The starting design was a 64-residue, three-helix minibinder directed at a DUF2141 domain-containing protein from Alphaproteobacteria.

Starting binder: QFPYDEVRQLEREVYQEIFKVLEEKGDERAERLFAEFLNKLKDPGVDFDDFLSYAEEFIREARQ

Target, possibly one domain of the full protein: MHLLPTIIVMSAMAAPAAGMAGDITVSIEGLRSDRGSVRVAVCPEDSFTKPSCPYTASVPATSAQVTVDDVPDGIYAVQAYHDENSDQKLNRRGLRPFEGLAFSNDAPMRFGPPRFPDAAVRVRGDGRITLNMRYYQ

Co-folded model of the target and the binder:
């Protein structure tokens, strides 16, 4: 006489294999207009503030969300700018940049881009992050 | 694409304008105002908006 235990189906969340990538949803707060585009970069330390940054996306500024696809697990700085005139440049009026700039953790600019450790966030699988757009005009 | 060179160059371009003003006004008053500007930057609480404001103040005062 065998008493069989009831098998409880565990919802085994498939642990992602090492080196899996996820989609990062970047929410932008504080856009001053819906003109132009919001451009986002998710940068590992060695490419932070460099053209070699591999994980980028852009959307019209009528959308306050940008999805950056296929970001491997790791440590990143996330940055955005509000390209209001869609020229893909940082324009200035006097000394002040015209475009809005944002960095993860609200990492401060003192005299230029933040230090990577101040902006660093851990990305594991799919993720969400909020950036606060800041303008200097 | 992200304007990486332009973001990195923000500080450099502020100093380029300051040095242009010092060249125009190369007098003791302008040098004193520049020393005061640099002294304000010693505060570790200075952020980018403060940096820009202090630079604008220097330029305005040195040109008076």
């Amino acid at each position: 006489m065998h008493l069989l235990p009831t098998i409880i189906v565990m919802s085994a969340m498939a642990a992602p294999a090492a080196g899996m990538a996820g989609d990062i949803t970047v929410s932008i707060e504080g856009l001053r207009s819906d003109r132009g585009s919001v451009r986002v970069a998710v940068c590992p330390e060695d490419s932070f503030t460099k053209p070699s940054c591999p994980y980028t996306a852009s959307v019209p500024a009528t959308s306050a969300q940008v999805t950056v696809d296929d970001v491997p697990d790791g440590i990143y700085a996330v940055q955005a700018y509000h390209d209001e005139n869609s020229d893909q440049k940082l324009n200035r009026r006097g000394l002040r940049p015209f475009e809005g700039l944002a960095f993860s953790n609200d990492a401060p600019m003192r005299f230029g881009p933040p230090r990577f450790p101040d902006a660093a966030v851990r990305v594991r699988g799919d993720g969400r992050i909020t950036l606060n757009m800041r303008y200097y005009q | 694409q992200f304007p990486y060179d332009e973001v990195r160059q923000l500080e450099r371009e502020v100093y380029q304008e300051i040095f242009k003003v010092l060249e125009e006004k190369g007098d003791e008053r302008a040098e004193r105002l520049f020393a005061e500007f640099l002294n304000k930057l010693k505060d570790p609480g200075v952020d980018f908006d403060d940096f820009l404001s202090y630079a604008e103040e220097f330029i305005r005062e040195a040109r008076q």

The binder's N-terminus and first helix lay across target Thr49, Tyr81, Leu90 and Pro113. Its third helix met target Leu95, Arg96 and Tyr136, while the loop preceding that helix hydrogen-bonded to target Arg110. All structures and binding effects described here were predicted from computer models, not measured.

## Trial 1: Asp49 and Leu52

With tyrosine in place of Asp49 and glutamine in place of Leu52, predicted binding was severely impaired. In the parent sequence, the best design up to that point, Asp49 formed a salt bridge with target Arg96, and Leu52 rested against target Leu95, Arg96 and Tyr136. The variant could not be placed reliably on the target. Losing a charge pair and a nonpolar contact together was a plausible cause.

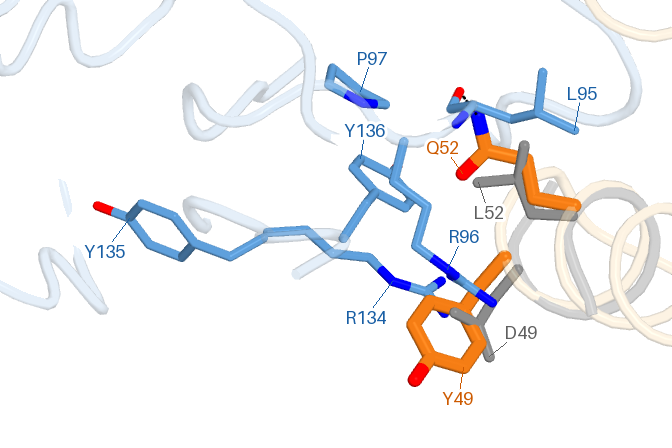
Tyrosine in place of Asp49 and glutamine in place of Leu52 near target Leu95, Arg96 and Tyr136, with old side chains gray, new ones orange and target residues blue. Dashes in these pictures mark polar contacts in a single prediction; the description keeps to bonds found in a majority of the models.

## Trial 2: Asp43 and Leu52

Given tyrosine in place of Asp43 and threonine in place of Leu52, the parent sequence remained the better predicted binder. Position 43 only grazed target Arg110 in either form. Thr52 hydrogen-bonded to target Arg96 but no longer reached Tyr136, suggesting that a polar bond was a poor exchange for leucine's packing, although the two mutations were not separated.

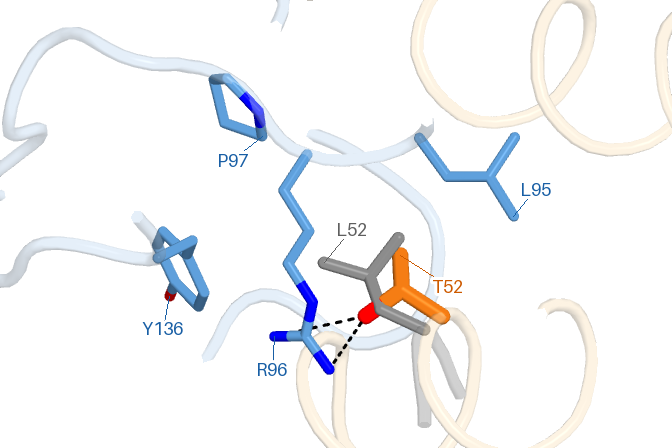
Threonine in place of Leu52, with target Leu95, Arg96 and Tyr136.

## Trial 3: Glu13 and Pro44

A variant with proline in place of Glu13 and threonine in place of Pro44 was predicted to bind neither more nor less strongly. Pro13 still touched target Arg92 without the salt bridge, and position 44 lost its backbone hydrogen bond to target Arg110. Neither bond appeared essential, though new packing by binder Val7 and Leu10 may have compensated.

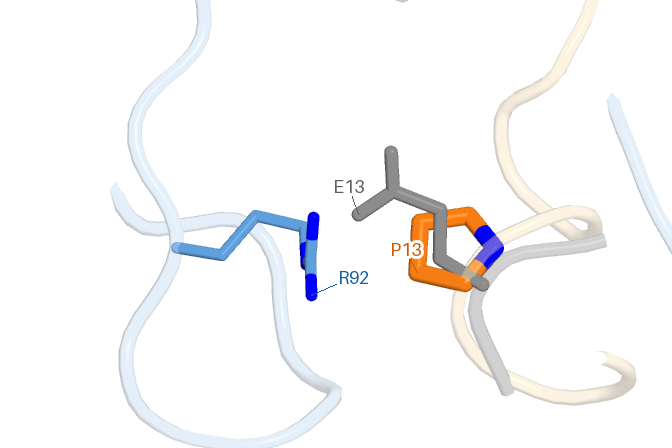
Proline in place of Glu13, beside target Arg92.

## Trial 4: Tyr4 and Val46

Predicted binding was essentially unchanged by phenylalanine in place of Tyr4 and isoleucine in place of Val46. The ring at position 4 stayed against target Thr49, Lys50 and Cys53, trading Pro51 for Gln79, so the hydroxyl seemed dispensable. Ile46 kept the backbone bond to target Arg110 and added contact with Phe111.

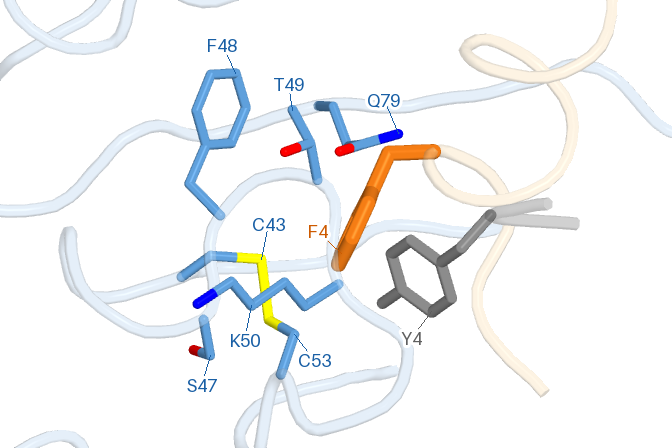
Phenylalanine in place of Tyr4, among target Thr49, Lys50, Cys53 and Gln79.

## Trial 5: Tyr4 and Glu56

With histidine in place of Tyr4 and leucine in place of Glu56, the parent sequence was by far the better predicted binder. No dependable arrangement of the complex emerged. Histidine offered a smaller, more polar ring to the patch around target Thr49, and leucine could not reproduce Glu56's salt bridge with target Arg96. Either could have been responsible.

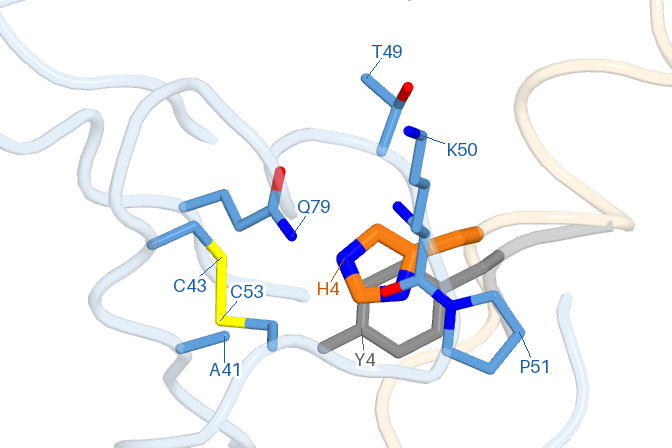
Histidine in place of Tyr4, with target Thr49, Lys50, Pro51 and Cys53.

## Trial 6: Glu6

The variant with isoleucine in place of Glu6 was the stronger predicted binder and became the parent sequence. Glu6 had touched target Lys89 and Leu90 and hydrogen-bonded to the Leu90 backbone. Ile6 gave up that bond and nestled against target Leu90 and Leu101. A branched hydrocarbon probably suited these leucines better than a carboxylate, which is costly to strip of water.

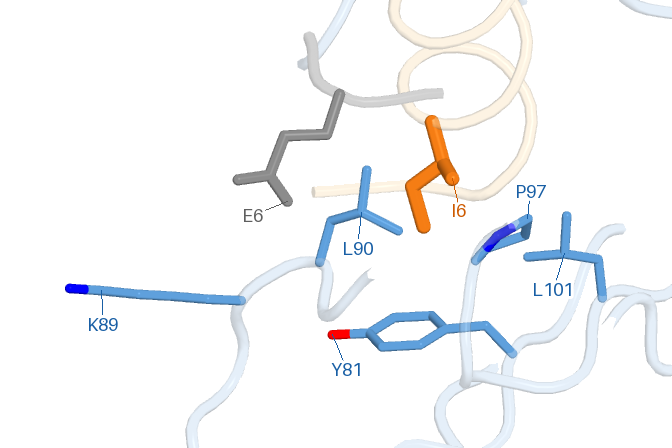
Isoleucine in place of Glu6, near target Lys89, Leu90 and Leu101.

## Trial 7: Phe51 and Ile59

Arginine in place of Phe51, together with methionine in place of Ile59, sharply impaired predicted binding. Phe51 had lain against target Phe111. Arg51 kept that contact and bonded to the target Met109 backbone, but brought positive charge beside Arg110, and several nearby backbone hydrogen bonds disappeared. This disruption seemed a likelier cause than Met59's closer contact with target Leu95.

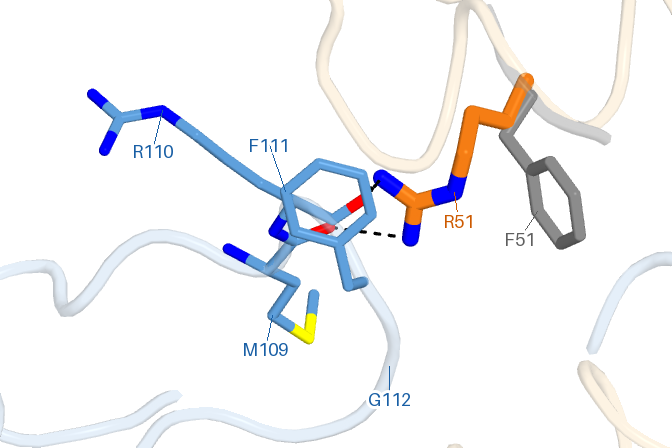
Arginine in place of Phe51, with target Met109, Arg110 and Phe111.

## Trial 8: Arg8 and Leu10

With lysine in place of Arg8 and glutamate in place of Leu10, the parent sequence kept a wide lead in predicted binding. Lys8 lacked arginine's hydrogen bond to the backbone of target Thr49. Glu10 gained a salt bridge with target Arg92 but set a charge against the nonpolar Pro97, where leucine had been. Both changes may have carried a cost.

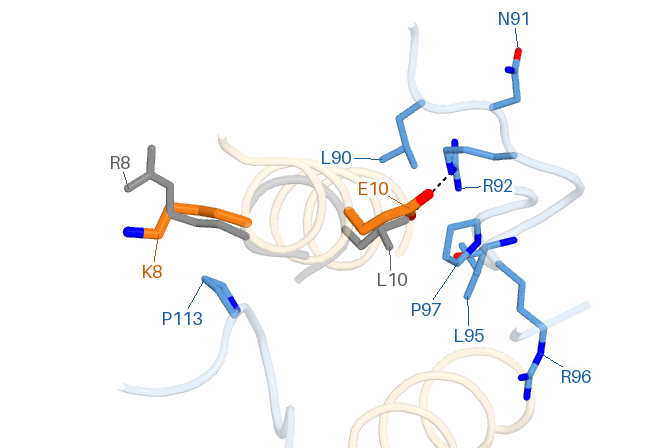
Lysine in place of Arg8 and glutamate in place of Leu10, with target Arg92, Pro97 and Pro113.

## Trial 9: Arg8

The variant with glycine in place of Arg8 was a much weaker predicted binder. The bond to target Thr49 vanished, contact with Pro113 dwindled, and binder Pro3 lost part of its packing. This single mutation showed that the position mattered in the model, perhaps both for arginine's reach and because glycine destabilizes helices.

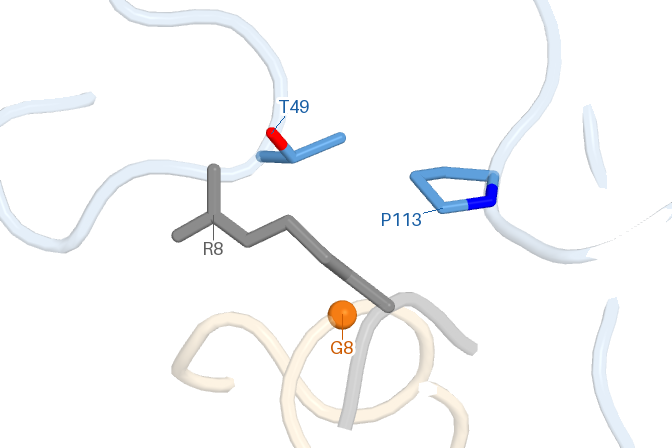
Glycine in place of Arg8, with target Thr49 and Pro113.

## Trial 10: Pro3 and Phe48

Predicted binding fell steeply with leucine in place of both Pro3 and the binder's Phe48. Leu3 shifted away from target Ala80 and Tyr81. Leu48 retained target Met109 and Tyr136 but lost Arg110 and Phe111, including the backbone bond to Arg110. Nonpolar character alone was apparently insufficient, and shape probably mattered at one or both sites.

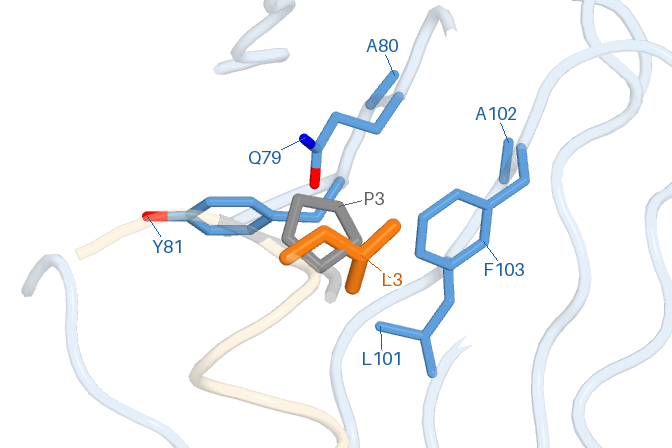
Leucine in place of Pro3, with target Gln79, Ala80, Tyr81 and Phe103.

## Trial 11: Asp5 and Glu11

Once glutamate stood in place of Asp5 and glutamine in place of Glu11, the parent sequence was outperformed in predicted binding, and both mutations were carried forward. The longer Glu5 settled on target Lys50 and Pro51, which aspartate had scarcely reached. Gln11 stayed against target Phe111 and Gly112 and added a hydrogen bond to the Phe111 backbone, plausibly because an amide can donate one where a carboxylate cannot. Their separate contributions were unknown.

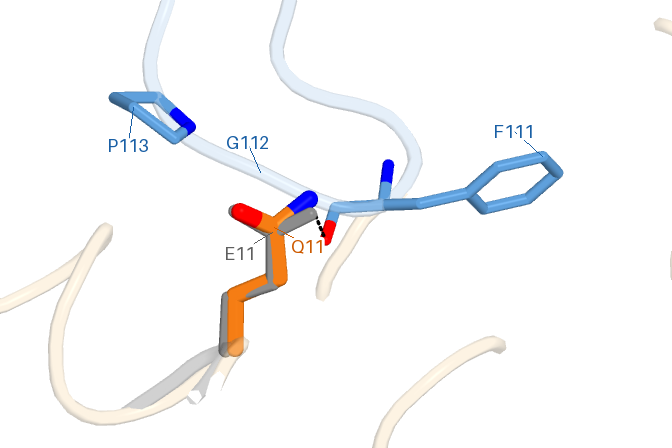
Glutamine in place of Glu11, with target Phe111, Gly112 and Pro113.

## Trial 12: Pro3 and Leu10

Built with lysine in place of Pro3 and glutamate in place of Leu10, this variant was a far weaker predicted binder. Pro3 had fitted among target Gln79, Ala80, Tyr81, Leu101 and Phe103, whereas Lys3 merely brushed Tyr81 and Gln88. Glu10 again paired with target Arg92, and again this did not rescue the design. Charge seemed ill suited to these largely nonpolar sites, though neither mutation was tested alone.

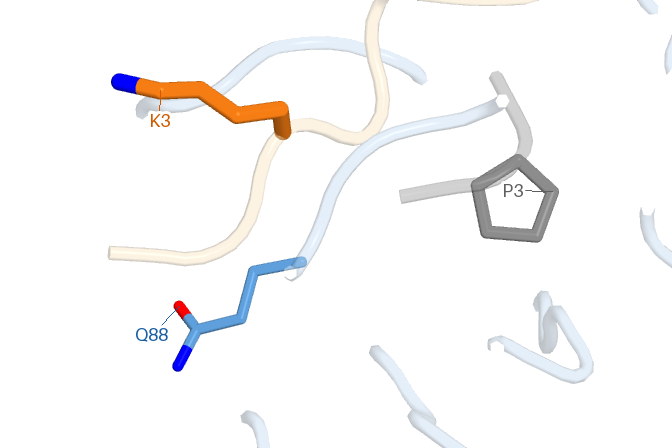
Lysine in place of Pro3 near target Gln88, with the old binder laid onto the new pose.

## Trial 13: Phe2 and Gln11

Asparagine in place of Phe2 and tryptophan in place of Gln11 improved predicted binding, giving a new parent sequence. Phe2 had leaned on target Ala41, Thr56 and Gln79. Asn2 instead hydrogen-bonded to Gln79 and to the backbones of target Phe48 and Lys50. Trp11 spread across target Met109, Phe111, Gly112 and Pro113 and bonded to the Gly112 backbone. The gain could have come from the amide's polar fit, the indole's broad surface, or both.

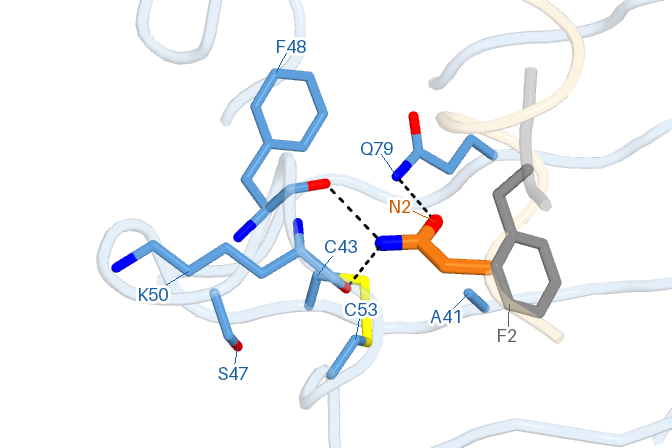
Asparagine in place of Phe2, with target Phe48, Lys50, Cys53 and Gln79.

## Trial 14: Phe48 and Ser53

With glutamine in place of the binder's Phe48 and alanine in place of Ser53, the parent sequence stayed the better predicted binder. Gln48 remained against target Met109 and Tyr136 and added hydrogen bonds to Arg134 and Tyr136, while Ala53 lost serine's bond to target Arg96. The new bonds apparently did not repay the loss of the ring, the hydroxyl, or both.

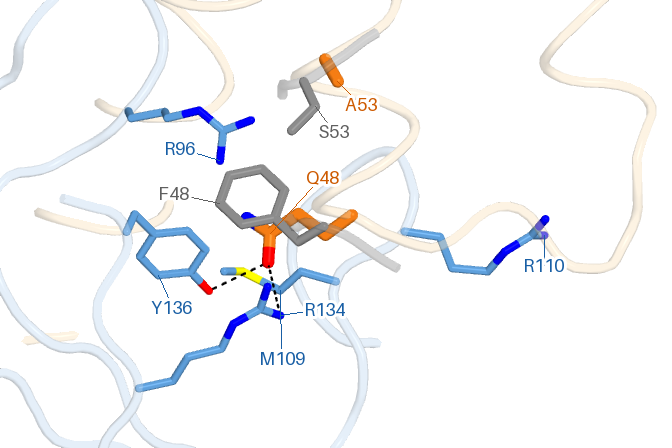
Glutamine in place of binder Phe48 and alanine in place of Ser53, with target Arg96, Met109, Arg134 and Tyr136.

## Trial 15: Glu17 and Glu56

The variant with lysine in place of Glu17 and tyrosine in place of Glu56 was predicted to bind much more weakly. Both new side chains still touched target Leu95, but the salt bridges from position 17 to target Arg92 and from position 56 to Arg96 were gone. Removing two acids and adding a base probably spoiled the match to this positively charged loop.

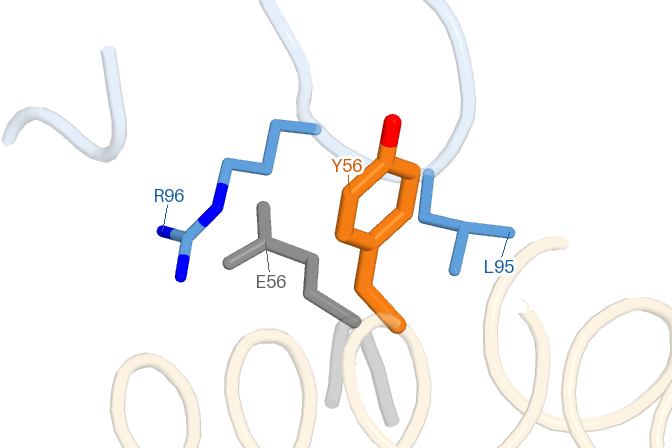
Tyrosine in place of Glu56, with target Leu95 and Arg96.

## Trial 16: Leu52

Predicted binding was greatly impaired by histidine in place of Leu52. His52 hydrogen-bonded to the backbone of target Leu95 but, like threonine earlier, lost contact with Tyr136. As a lone mutation, it supported the inference that this site preferred nonpolar packing to an extra hydrogen bond.

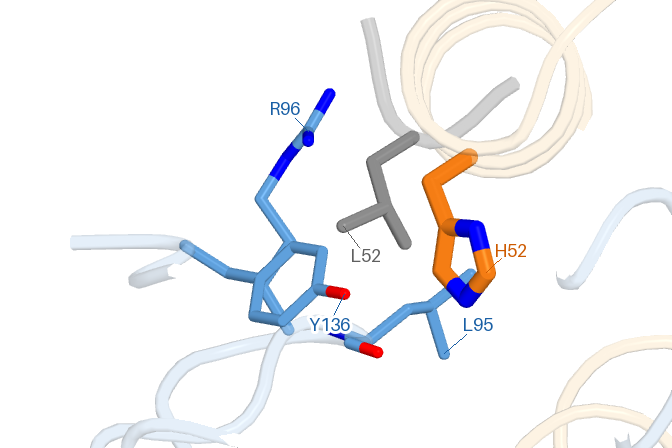
Histidine in place of Leu52, with target Leu95, Arg96 and Tyr136.

## What the predictions favored

The best design came from trial 13 and differed from the start at Asn2, Glu5, Ile6 and Trp11. It was modelled with a well-defined interface and predicted to bind far better than the starting design.

Final binder: QNPYEIVRQLWREVYQEIFKVLEEKGDERAERLFAEFLNKLKDPGVDFDDFLSYAEEFIREARQ

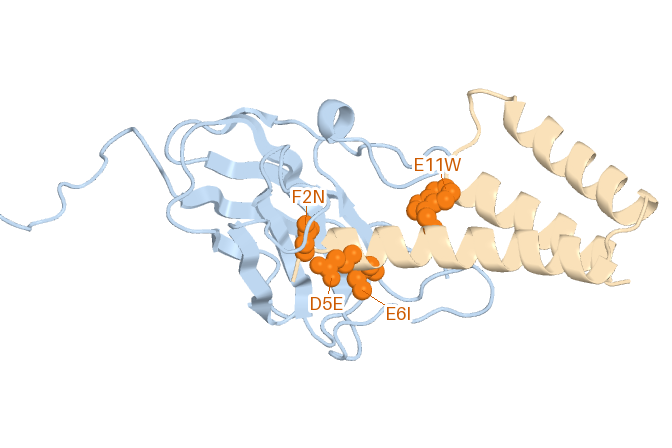
The whole final complex, with the target pale blue, the binder pale orange and side chains that differ from the start as orange spheres.

Along the binder's first helix, the predictions favored a compact proline at position 3 against target Tyr81, tyrosine or phenylalanine at 4, and aliphatic side chains at 6 and 10 near target Leu90 and Pro97. Arginine at 8 supplied a bond to the target Thr49 backbone. The best combination also had a small amide at 2, glutamate at 5, and tryptophan at 11 covering target Phe111 to Pro113.

On the third helix, they favored phenylalanines at 48 and 51, facing target Met109 and Phe111, and leucine at 52, spanning target Leu95 and Tyr136. Acids at 49 and 56, with another at 17 on the first helix, complemented target Arg96 and Arg92. Many of these preferences rested on paired mutations, and the firmest evidence concerned positions 6, 8 and 52. The changes to avoid were glycine at 8, removal of the acids facing Arg96, and polar or charged residues at 3, 10, 48, 51 and 52, even where they offered a new hydrogen bond or salt bridge.